Designing a nanobody against a DUF3846 domain-containing protein

Target, a DUF3846 domain-containing protein from Bacillota (possibly a single domain of it): MKVVYVEPNKVAEIRNIDSGLKSMQKVVGGYIEAIYPFSDPVAIICNEEGKINSLELNRGLADDNGDLYEIIAGSFFICLARPDSEDFEGLTDELASKYLEIFKYPEVFMMENRKLVSLKWGKN

Starting nanobody: EVQLVESGGGLVQAGESLRLSCAASGSISSGGWMGWYRQPPGKQREGVAAINFRGHTWYAESVKGRFAISKANAKNTVYLQMNSLRPEDTAVYYCKVRRSINNYWGQGTQVTVSS

Predicted complex (target, then binder):
Amino acid sequence: MKVVYVEPNKVAEIRNIDSGLKSMQKVVGGYIEAIYPFSDPVAIICNEEGKINSLELNRGLADDNGDLYEIIAGSFFICLARPDSEDFEGLTDELASKYLEIFKYPEVFMMENRKLVSLKWGKN
Amino acid sequence: EVQLVESGGGLVQAGESLRLSCAASGSISSGGWMGWYRQPPGKQREGVAAINFRGHTWYAESVKGRFAISKANAKNTVYLQMNSLRPEDTAVYYCKVRRSINNYWGQGTQVTVSS
Repeated sequence: MKVVYVEPNKVAEIRNIDSGLKSMQKVVGGYIEAIYPFSDPVAIICNEEGKINSLELNRGLADDNGDLYEIIAGSFFICLARPDSEDFEGLTDELASKYLEIFKYPEVFMMENRKLVSLKWGKN
Repeated sequence: EVQLVESGGGLVQAGESLRLSCAASGSISSGGWMGWYRQPPGKQREGVAAINFRGHTWYAESVKGRFAISKANAKNTVYLQMNSLRPEDTAVYYCKVRRSINNYWGQGTQVTVSS
């Protein structure tokens, strides 16, 4: 299935992975968690214990005000997760391009005036 | 484990409205979708409407403009407002919660729309 694959400190890439739980666990390096932060029918598949196991901080999620509410630790990927289906599926080309751009550049996280913020880096 | 309790089903006439409620028990991870499926008589179960923790909504085409999904965060409750009901909306309506990779289902509530 086609996914957007995101590693800490690296530019995101489009990748094809085998479907199924074992393949998804291998990609994130452990037990998986799915989160659904977007209006599109997609899921972020990440390591269930990434923050607990102190995996490297990867990308942030911001609310409508631009404030970070979540930081994903470790490698993750984005796949299709239709609300009317129980299965995870490969992204369409349109969704793959969209989320590749959203997560393209690696981020650095810091405290600024007691607020957690992120900066993108690694642009050409 | 998530337990789901639906209420608000019943018998109504075409053009009338119903409001379904689904109360979820227990703490579930944020980022899950909550919503409604329905199974019409003799047909497969189909998705109706869903809402995620950030308030994004999804609707099946057959119900857009007639149904509205909402949530009360403090009560872990999702509502489905069903307006302009039609006989083809007759079904058992199931609440569903998608928590991470798992799907949890209610026992269903009957909605019957007579002409």

The site on the target combines a strand, Ile32 to Ile35, with loops that include Tyr36 to Pro41, Asp64 and Ala81 to Phe88. It offers aromatic rings, prolines, exposed backbone and several acidic side chains. Residues are numbered sequentially along each chain, without an antibody scheme, and every mutation is in the binder. All structures and outcomes here are computed predictions, untested by experiment.

1. What do H56T, R98Y and I101L do together? His56 in CDR2 rests on target Phe38 and Ser39. In CDR3, Arg98 hydrogen-bonds to target Tyr36 and the backbone of Ser85 and Glu86, while Ile101 lies against target Ile32 and Phe88. Computed binding goes down sharply, and the starting design remains the current lead. No reliable bound structure emerges, so the loss cannot be traced to one mutation.

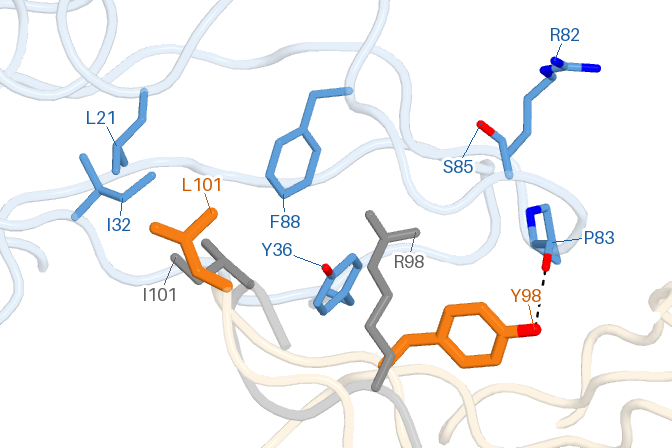
R98Y and I101L, with old side chains in gray, new ones in orange, and target residues including Ile32, Tyr36 and Phe88 in blue. Throughout, dashed lines are the polar contacts of just the one model drawn; the text follows the consensus of the predictions, so the two can differ.

2. How does S100E fare? Ser100 in CDR3 hydrogen-bonds to the backbone of target Ala34, and its own backbone bonds to target Tyr36. Predicted affinity falls, and the mutation is dropped. The variant cannot be placed with confidence, but a long, acidic side chain may fit poorly so near the target's strand and its Glu33.

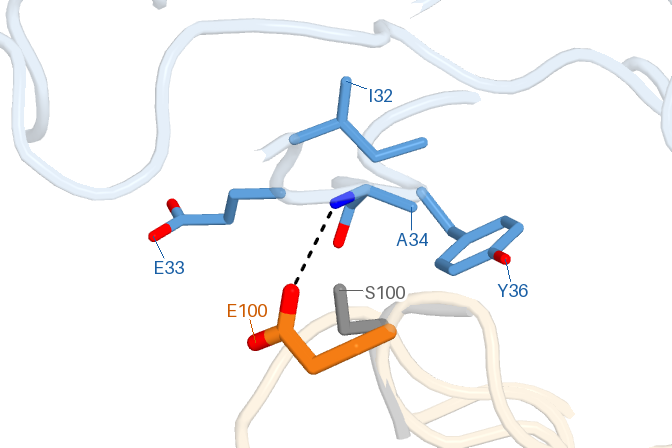
S100E with target Ile32, Glu33, Ala34 and Tyr36.

3. What follows from F53S, R98G and N103E? Phe53 in CDR2 leans on target Pro37, Arg98 spans target Tyr36, Glu86 and Phe88, and Asn103 in CDR3 touches target Glu86. Predicted binding is greatly reduced, and none is kept. With no dependable structure, the reasons are guesses: glycine removes a well-connected side chain, and glutamate could repel target Glu86.

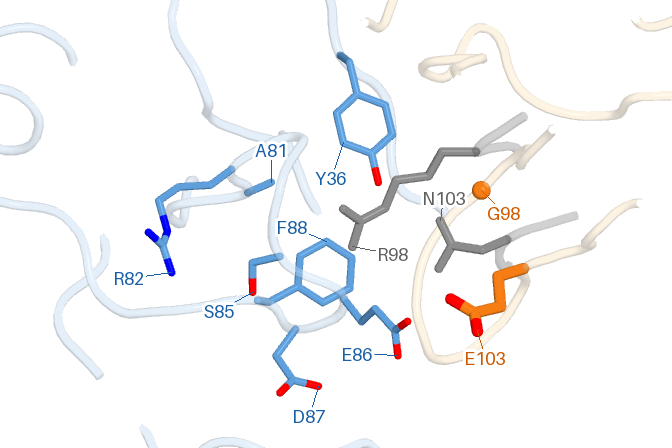
R98G and N103E with target Tyr36, Ser85, Glu86 and Phe88.

4. Do H56Q and I101M make a difference? His56 contacts target Phe38 and Ser39, and Ile101 covers target Ile32 and Phe88. Predicted binding is essentially unchanged, so the current lead stays. Gln56 hydrogen-bonds to target Ser39 and Met101 also reaches target Glu33 and Ala34, while binder Arg98 loses its hydrogen bond to target Tyr36. Gains and losses may cancel.

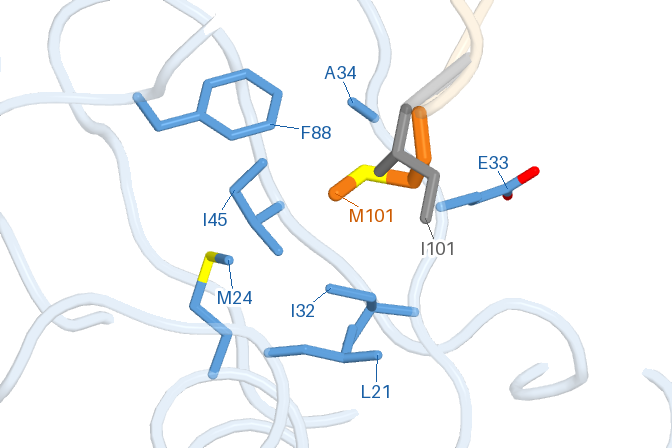
I101M with target Ile32, Glu33, Ala34 and Phe88.

5. What does S100T, an added methyl group, do where Ser100 bonds to target Ala34 and Tyr36? The variant is a poorer predicted binder and is set aside. Thr100 keeps those hydrogen bonds, but binder Arg98 loses its bond to target Tyr36 and its contact with target Phe88. The branched side chain may disturb how CDR3 sits.

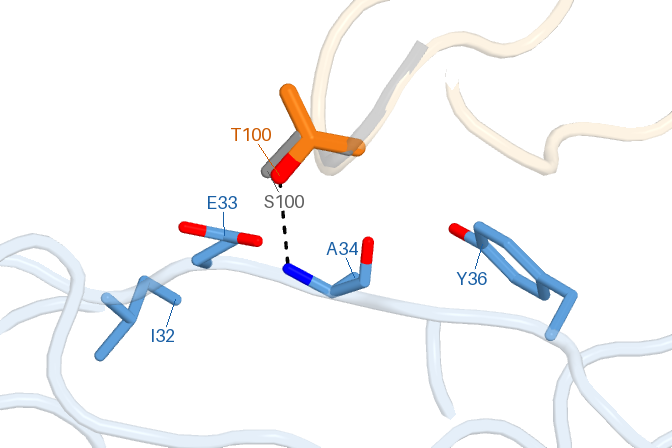
S100T with target Ile32, Glu33, Ala34 and Tyr36.

6. What happens with H56T alone, replacing the ring that lies on target Phe38 and Ser39? Predicted affinity rises, and this design becomes the current lead. Thr56 only grazes target Ser39. Elsewhere, binder Trp33 gains contact with target Pro41 and binder Asn103 bonds to the backbone of target Glu86, although binder Arg98 loses its bonds to target Tyr36 and Ser85. A smaller residue may let the nanobody settle differently. The result also suggests that the loss in step 1 involves R98Y, I101L or both.

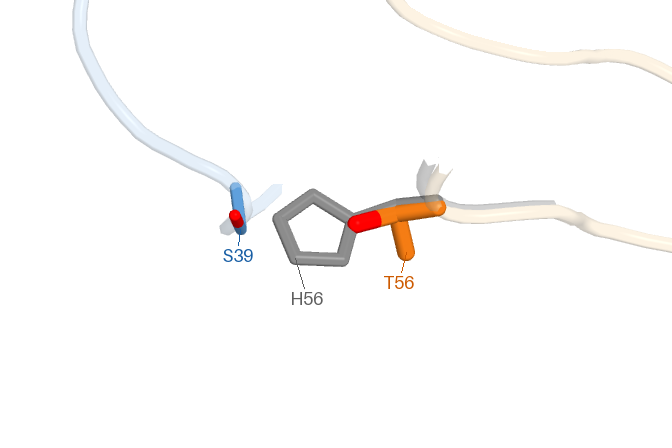
H56T with target Ser39, the old binder overlaid on the new pose.

7. How is R54K received? Arg54 in CDR2 forms a salt bridge with target Asp64, bonds to the backbone of target Pro37 and touches target Ser39. The mutation is predicted to be neutral and is not adopted. Lys54 merely brushes those residues, so arginine's exact contacts seem dispensable, at least while the positive charge remains.

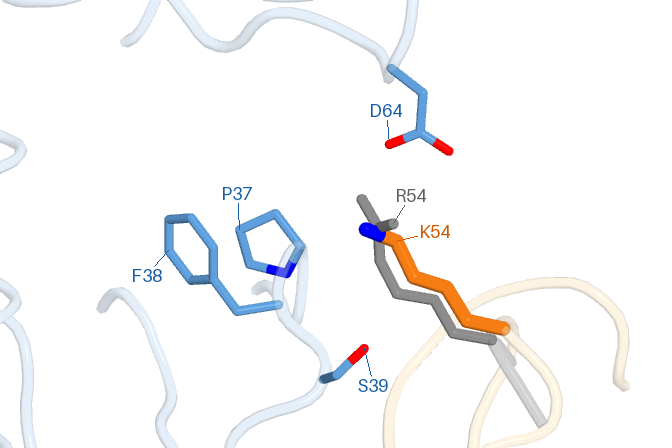
R54K with target Pro37, Phe38, Ser39 and Asp64.

8. What is the effect of W33L, where Trp33 in CDR1 lies against target Pro41 and Pro83? Predicted affinity falls steeply, and tryptophan stays. Leu33 contacts target Tyr36 instead, and binder Arg54 loses its hold on target Pro37 and Ser39. Prolines pack well against broad aromatic rings, and leucine is probably too small to span this pair.

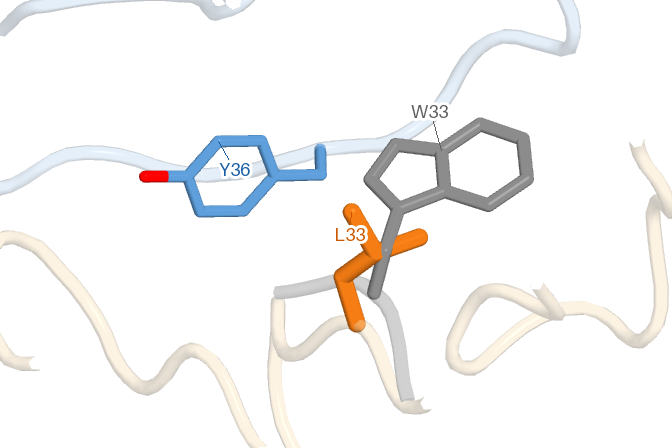
W33L with target Tyr36, the old binder overlaid on the new pose.

9. What comes of pairing S30R with R98Q? Ser30 in CDR1 skims target Tyr36, while Arg98 lies against target Tyr36, Glu86 and Phe88 and bonds to the Glu86 backbone. Computed binding goes up, and both mutations join the current lead. Arg30 makes little contact, but Gln98 packs against target Tyr36 and hydrogen-bonds to it. Binder Trp33 gains a bond to the backbone of target Ala81, while binder Phe53 leaves target Pro37. The shorter amide may suit the tyrosine, though this step does not separate the mutations.

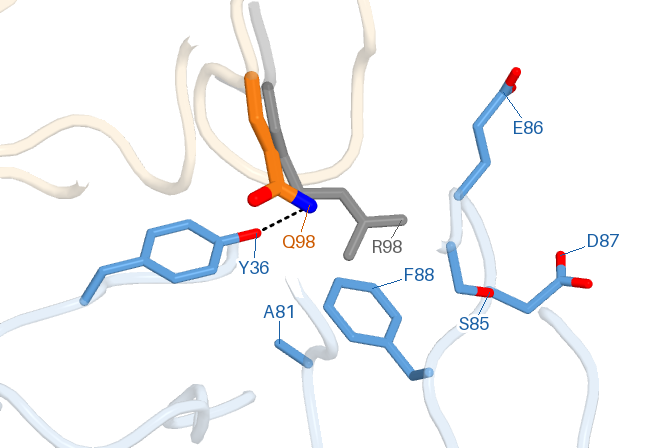
R98Q with target Tyr36, Ala81, Glu86 and Phe88.

10. What does R54K do in this setting, with Arg54 lying along target Pro37, Phe38 and Ser39 and pairing with Asp64? Computed binding holds about level, and arginine is retained. Lys54 keeps only the contact with target Ser39, again suggesting that the salt bridge adds little.

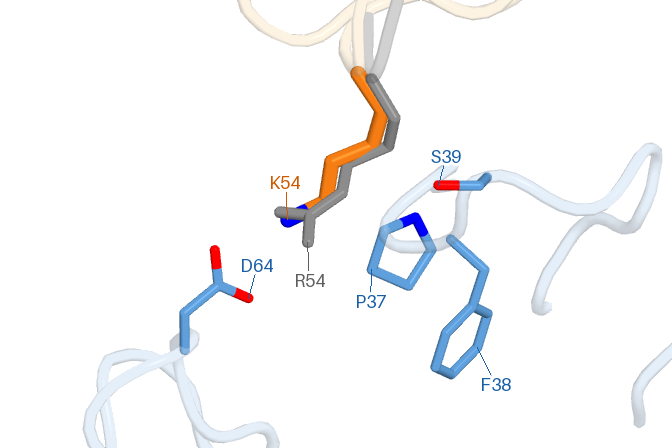
R54K with target Pro37, Phe38, Ser39 and Asp64.

11. How do N52D, R54Y and N103K combine? Asn52 in CDR2 bonds to the backbone of target Ser39, Arg54 pairs with target Asp64, and Asn103 rests on target Glu86. The set is predicted to be strongly deleterious and is discarded. No trustworthy complex is available to explain why. Adding an acid to CDR2 while removing a positive charge may be unfavorable near target Asp40 and Asp64.

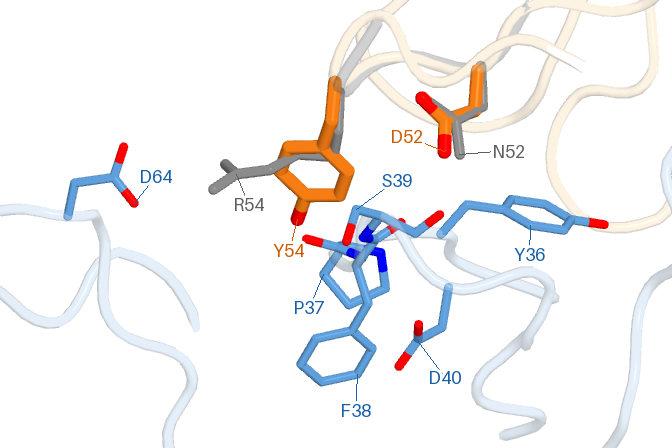
R54Y and N52D with target Pro37, Ser39, Asp40 and Asp64, the variant overlaid on the earlier design's pose.

12. What about N103R, where Asn103 touches target Glu86? Predicted binding is reduced, so asparagine stays. Arg103 forms a salt bridge with target Glu86 and bonds to its backbone, while binder framework residue Trp105 loses contact with that glutamate. The contacts do not clearly explain the result, though an exposed salt bridge may not repay the lost packing.

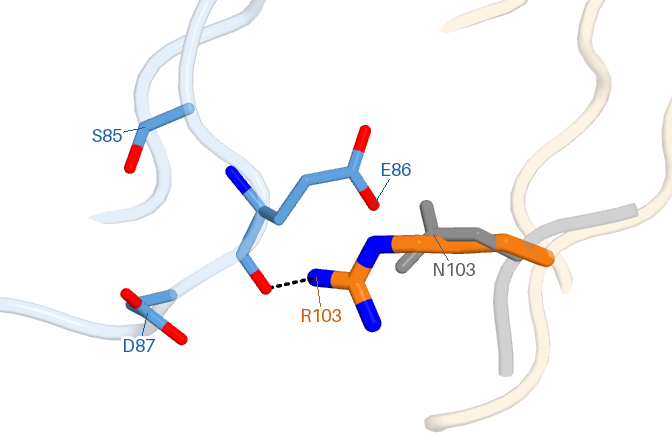
N103R with target Ser85, Glu86 and Asp87.

13. Where do R30H, F53L and I101L take the design? Arg30 and Phe53 only skim target Tyr36, while Ile101 contacts target Ile32, Glu33 and Phe88. Predicted affinity is about the same, and the current lead stands. His30 makes glancing contacts, Leu53 has no lasting ones, and Leu101 still covers target Ile32 and Phe88. That patch appears to accept various aliphatic residues, which makes R98Y the likelier cause in step 1.

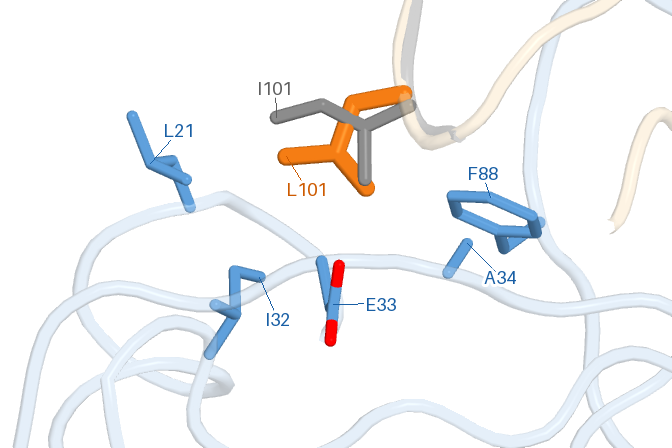
I101L with target Ile32, Glu33, Ala34 and Phe88.

14. What results from S29D, G31L and F53V? In CDR1, Ser29 has no lasting target contact and Gly31 brushes target Tyr36, as does Phe53 in CDR2. Predicted binding is improved, and all three enter the current lead. The new residues touch the target no more than the old ones, but binder Arg30 now forms a salt bridge with target Glu33 and lies against target Ile35. Together, the mutations may reshape CDR1 so that this arginine reaches the strand.

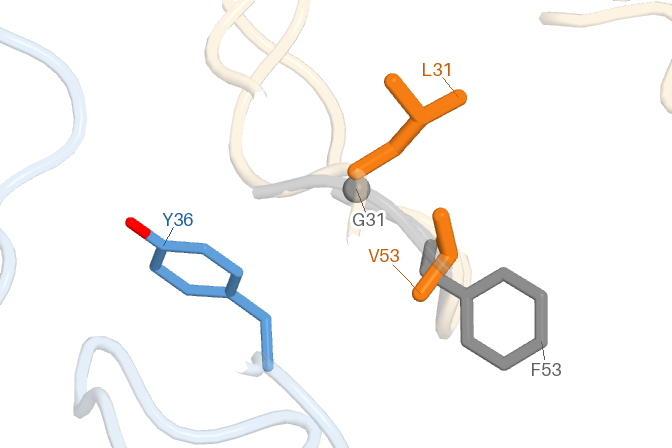
G31L and F53V with target Tyr36.

15. How does the design respond to R30G, Q98R and S100N? Arg30 engages target Glu33 and Ile35, Gln98 bonds to target Tyr36, and Ser100 bonds to target Ala34 and Tyr36. Computed binding goes down, and the set is dropped. Gly30 loses the strand contacts, Arg98 bonds to the backbone of target Arg82, Ser85 and Asp87, and Asn100 preserves serine's bonds. The lost salt bridge or the extra bulk at binder position 100 may outweigh the gains, but neither is tested alone here.

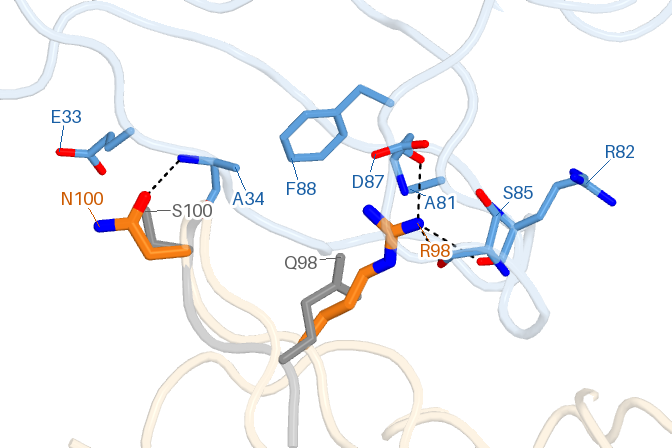
Q98R and S100N with target Glu33, Ala34, Arg82, Ser85 and Asp87.

16. What do W33Y and T56L bring? Trp33 contacts target Pro41 and Pro83 and bonds to the Ala81 backbone, while Thr56 now bonds to the backbone of target Ser39. The variant is a far poorer predicted binder and is not kept. The nanobody shifts, with Tyr33 on target Tyr36 and Leu56 on target Phe38 and Ser39, and binder positions 52 and 56 both lose their bonds to Ser39. The resemblance to step 8 points to the loss of tryptophan, although T56L may contribute.

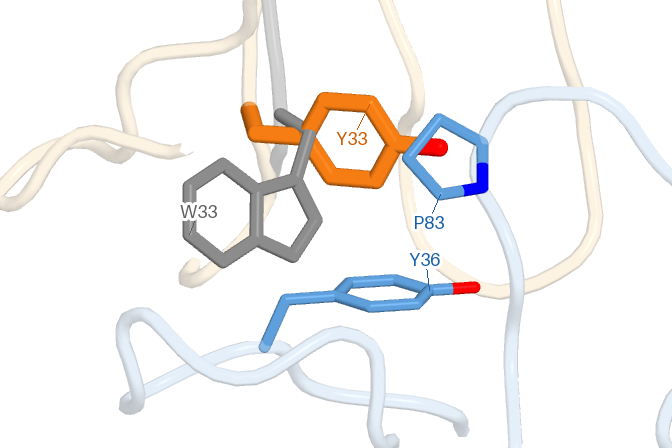
W33Y with target Tyr36 and Pro83, the old binder overlaid on the new pose.

The best design is the one from step 14, carrying S29D, S30R, G31L, F53V, H56T and R98Q. It is a far better predicted binder than the starting nanobody, and its interface is modelled with confidence.

Final sequence: EVQLVESGGGLVQAGESLRLSCAASGSIDRLGWMGWYRQPPGKQREGVAAINVRGTTWYAESVKGRFAISKANAKNTVYLQMNSLRPEDTAVYYCKVQRSINNYWGQGTQVTVSS

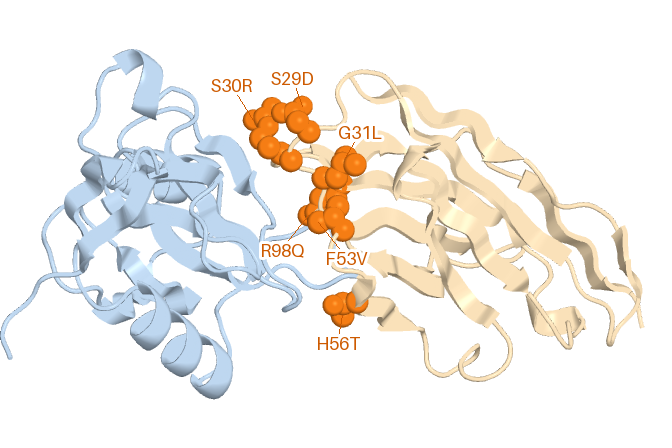
The whole final complex, with the target in pale blue, the binder in pale orange and side chains that differ from the start as orange spheres.

Against this target, the predictions favor tryptophan at binder position 33, spanning target Pro41 and Pro83 and bonding to the Ala81 backbone. They favor compact polar residues facing exposed backbone: binder Asn52 and Thr56 at target Ser39, and binder Ser100 at target Ala34. Binder Gln98 on target Tyr36 and binder Arg30 at target Glu33 also belong to the preferred arrangement, though neither is tested alone. Binder Tyr37, Trp58 and Trp105, never varied, line the target loop from Pro83 to Glu86.

There is latitude at binder position 101, where isoleucine, leucine and methionine all cover target Ile32 and Phe88, and at position 54, where lysine does about as well as arginine. The predictions argue against replacing binder Trp33, enlarging Ser100 or putting arginine at 103. Less certainly, since these changes come in combinations, they disfavor tyrosine or glycine at 98 and a more acidic CDR2. Although the site is acidic, an added salt bridge is no guarantee of better predicted binding.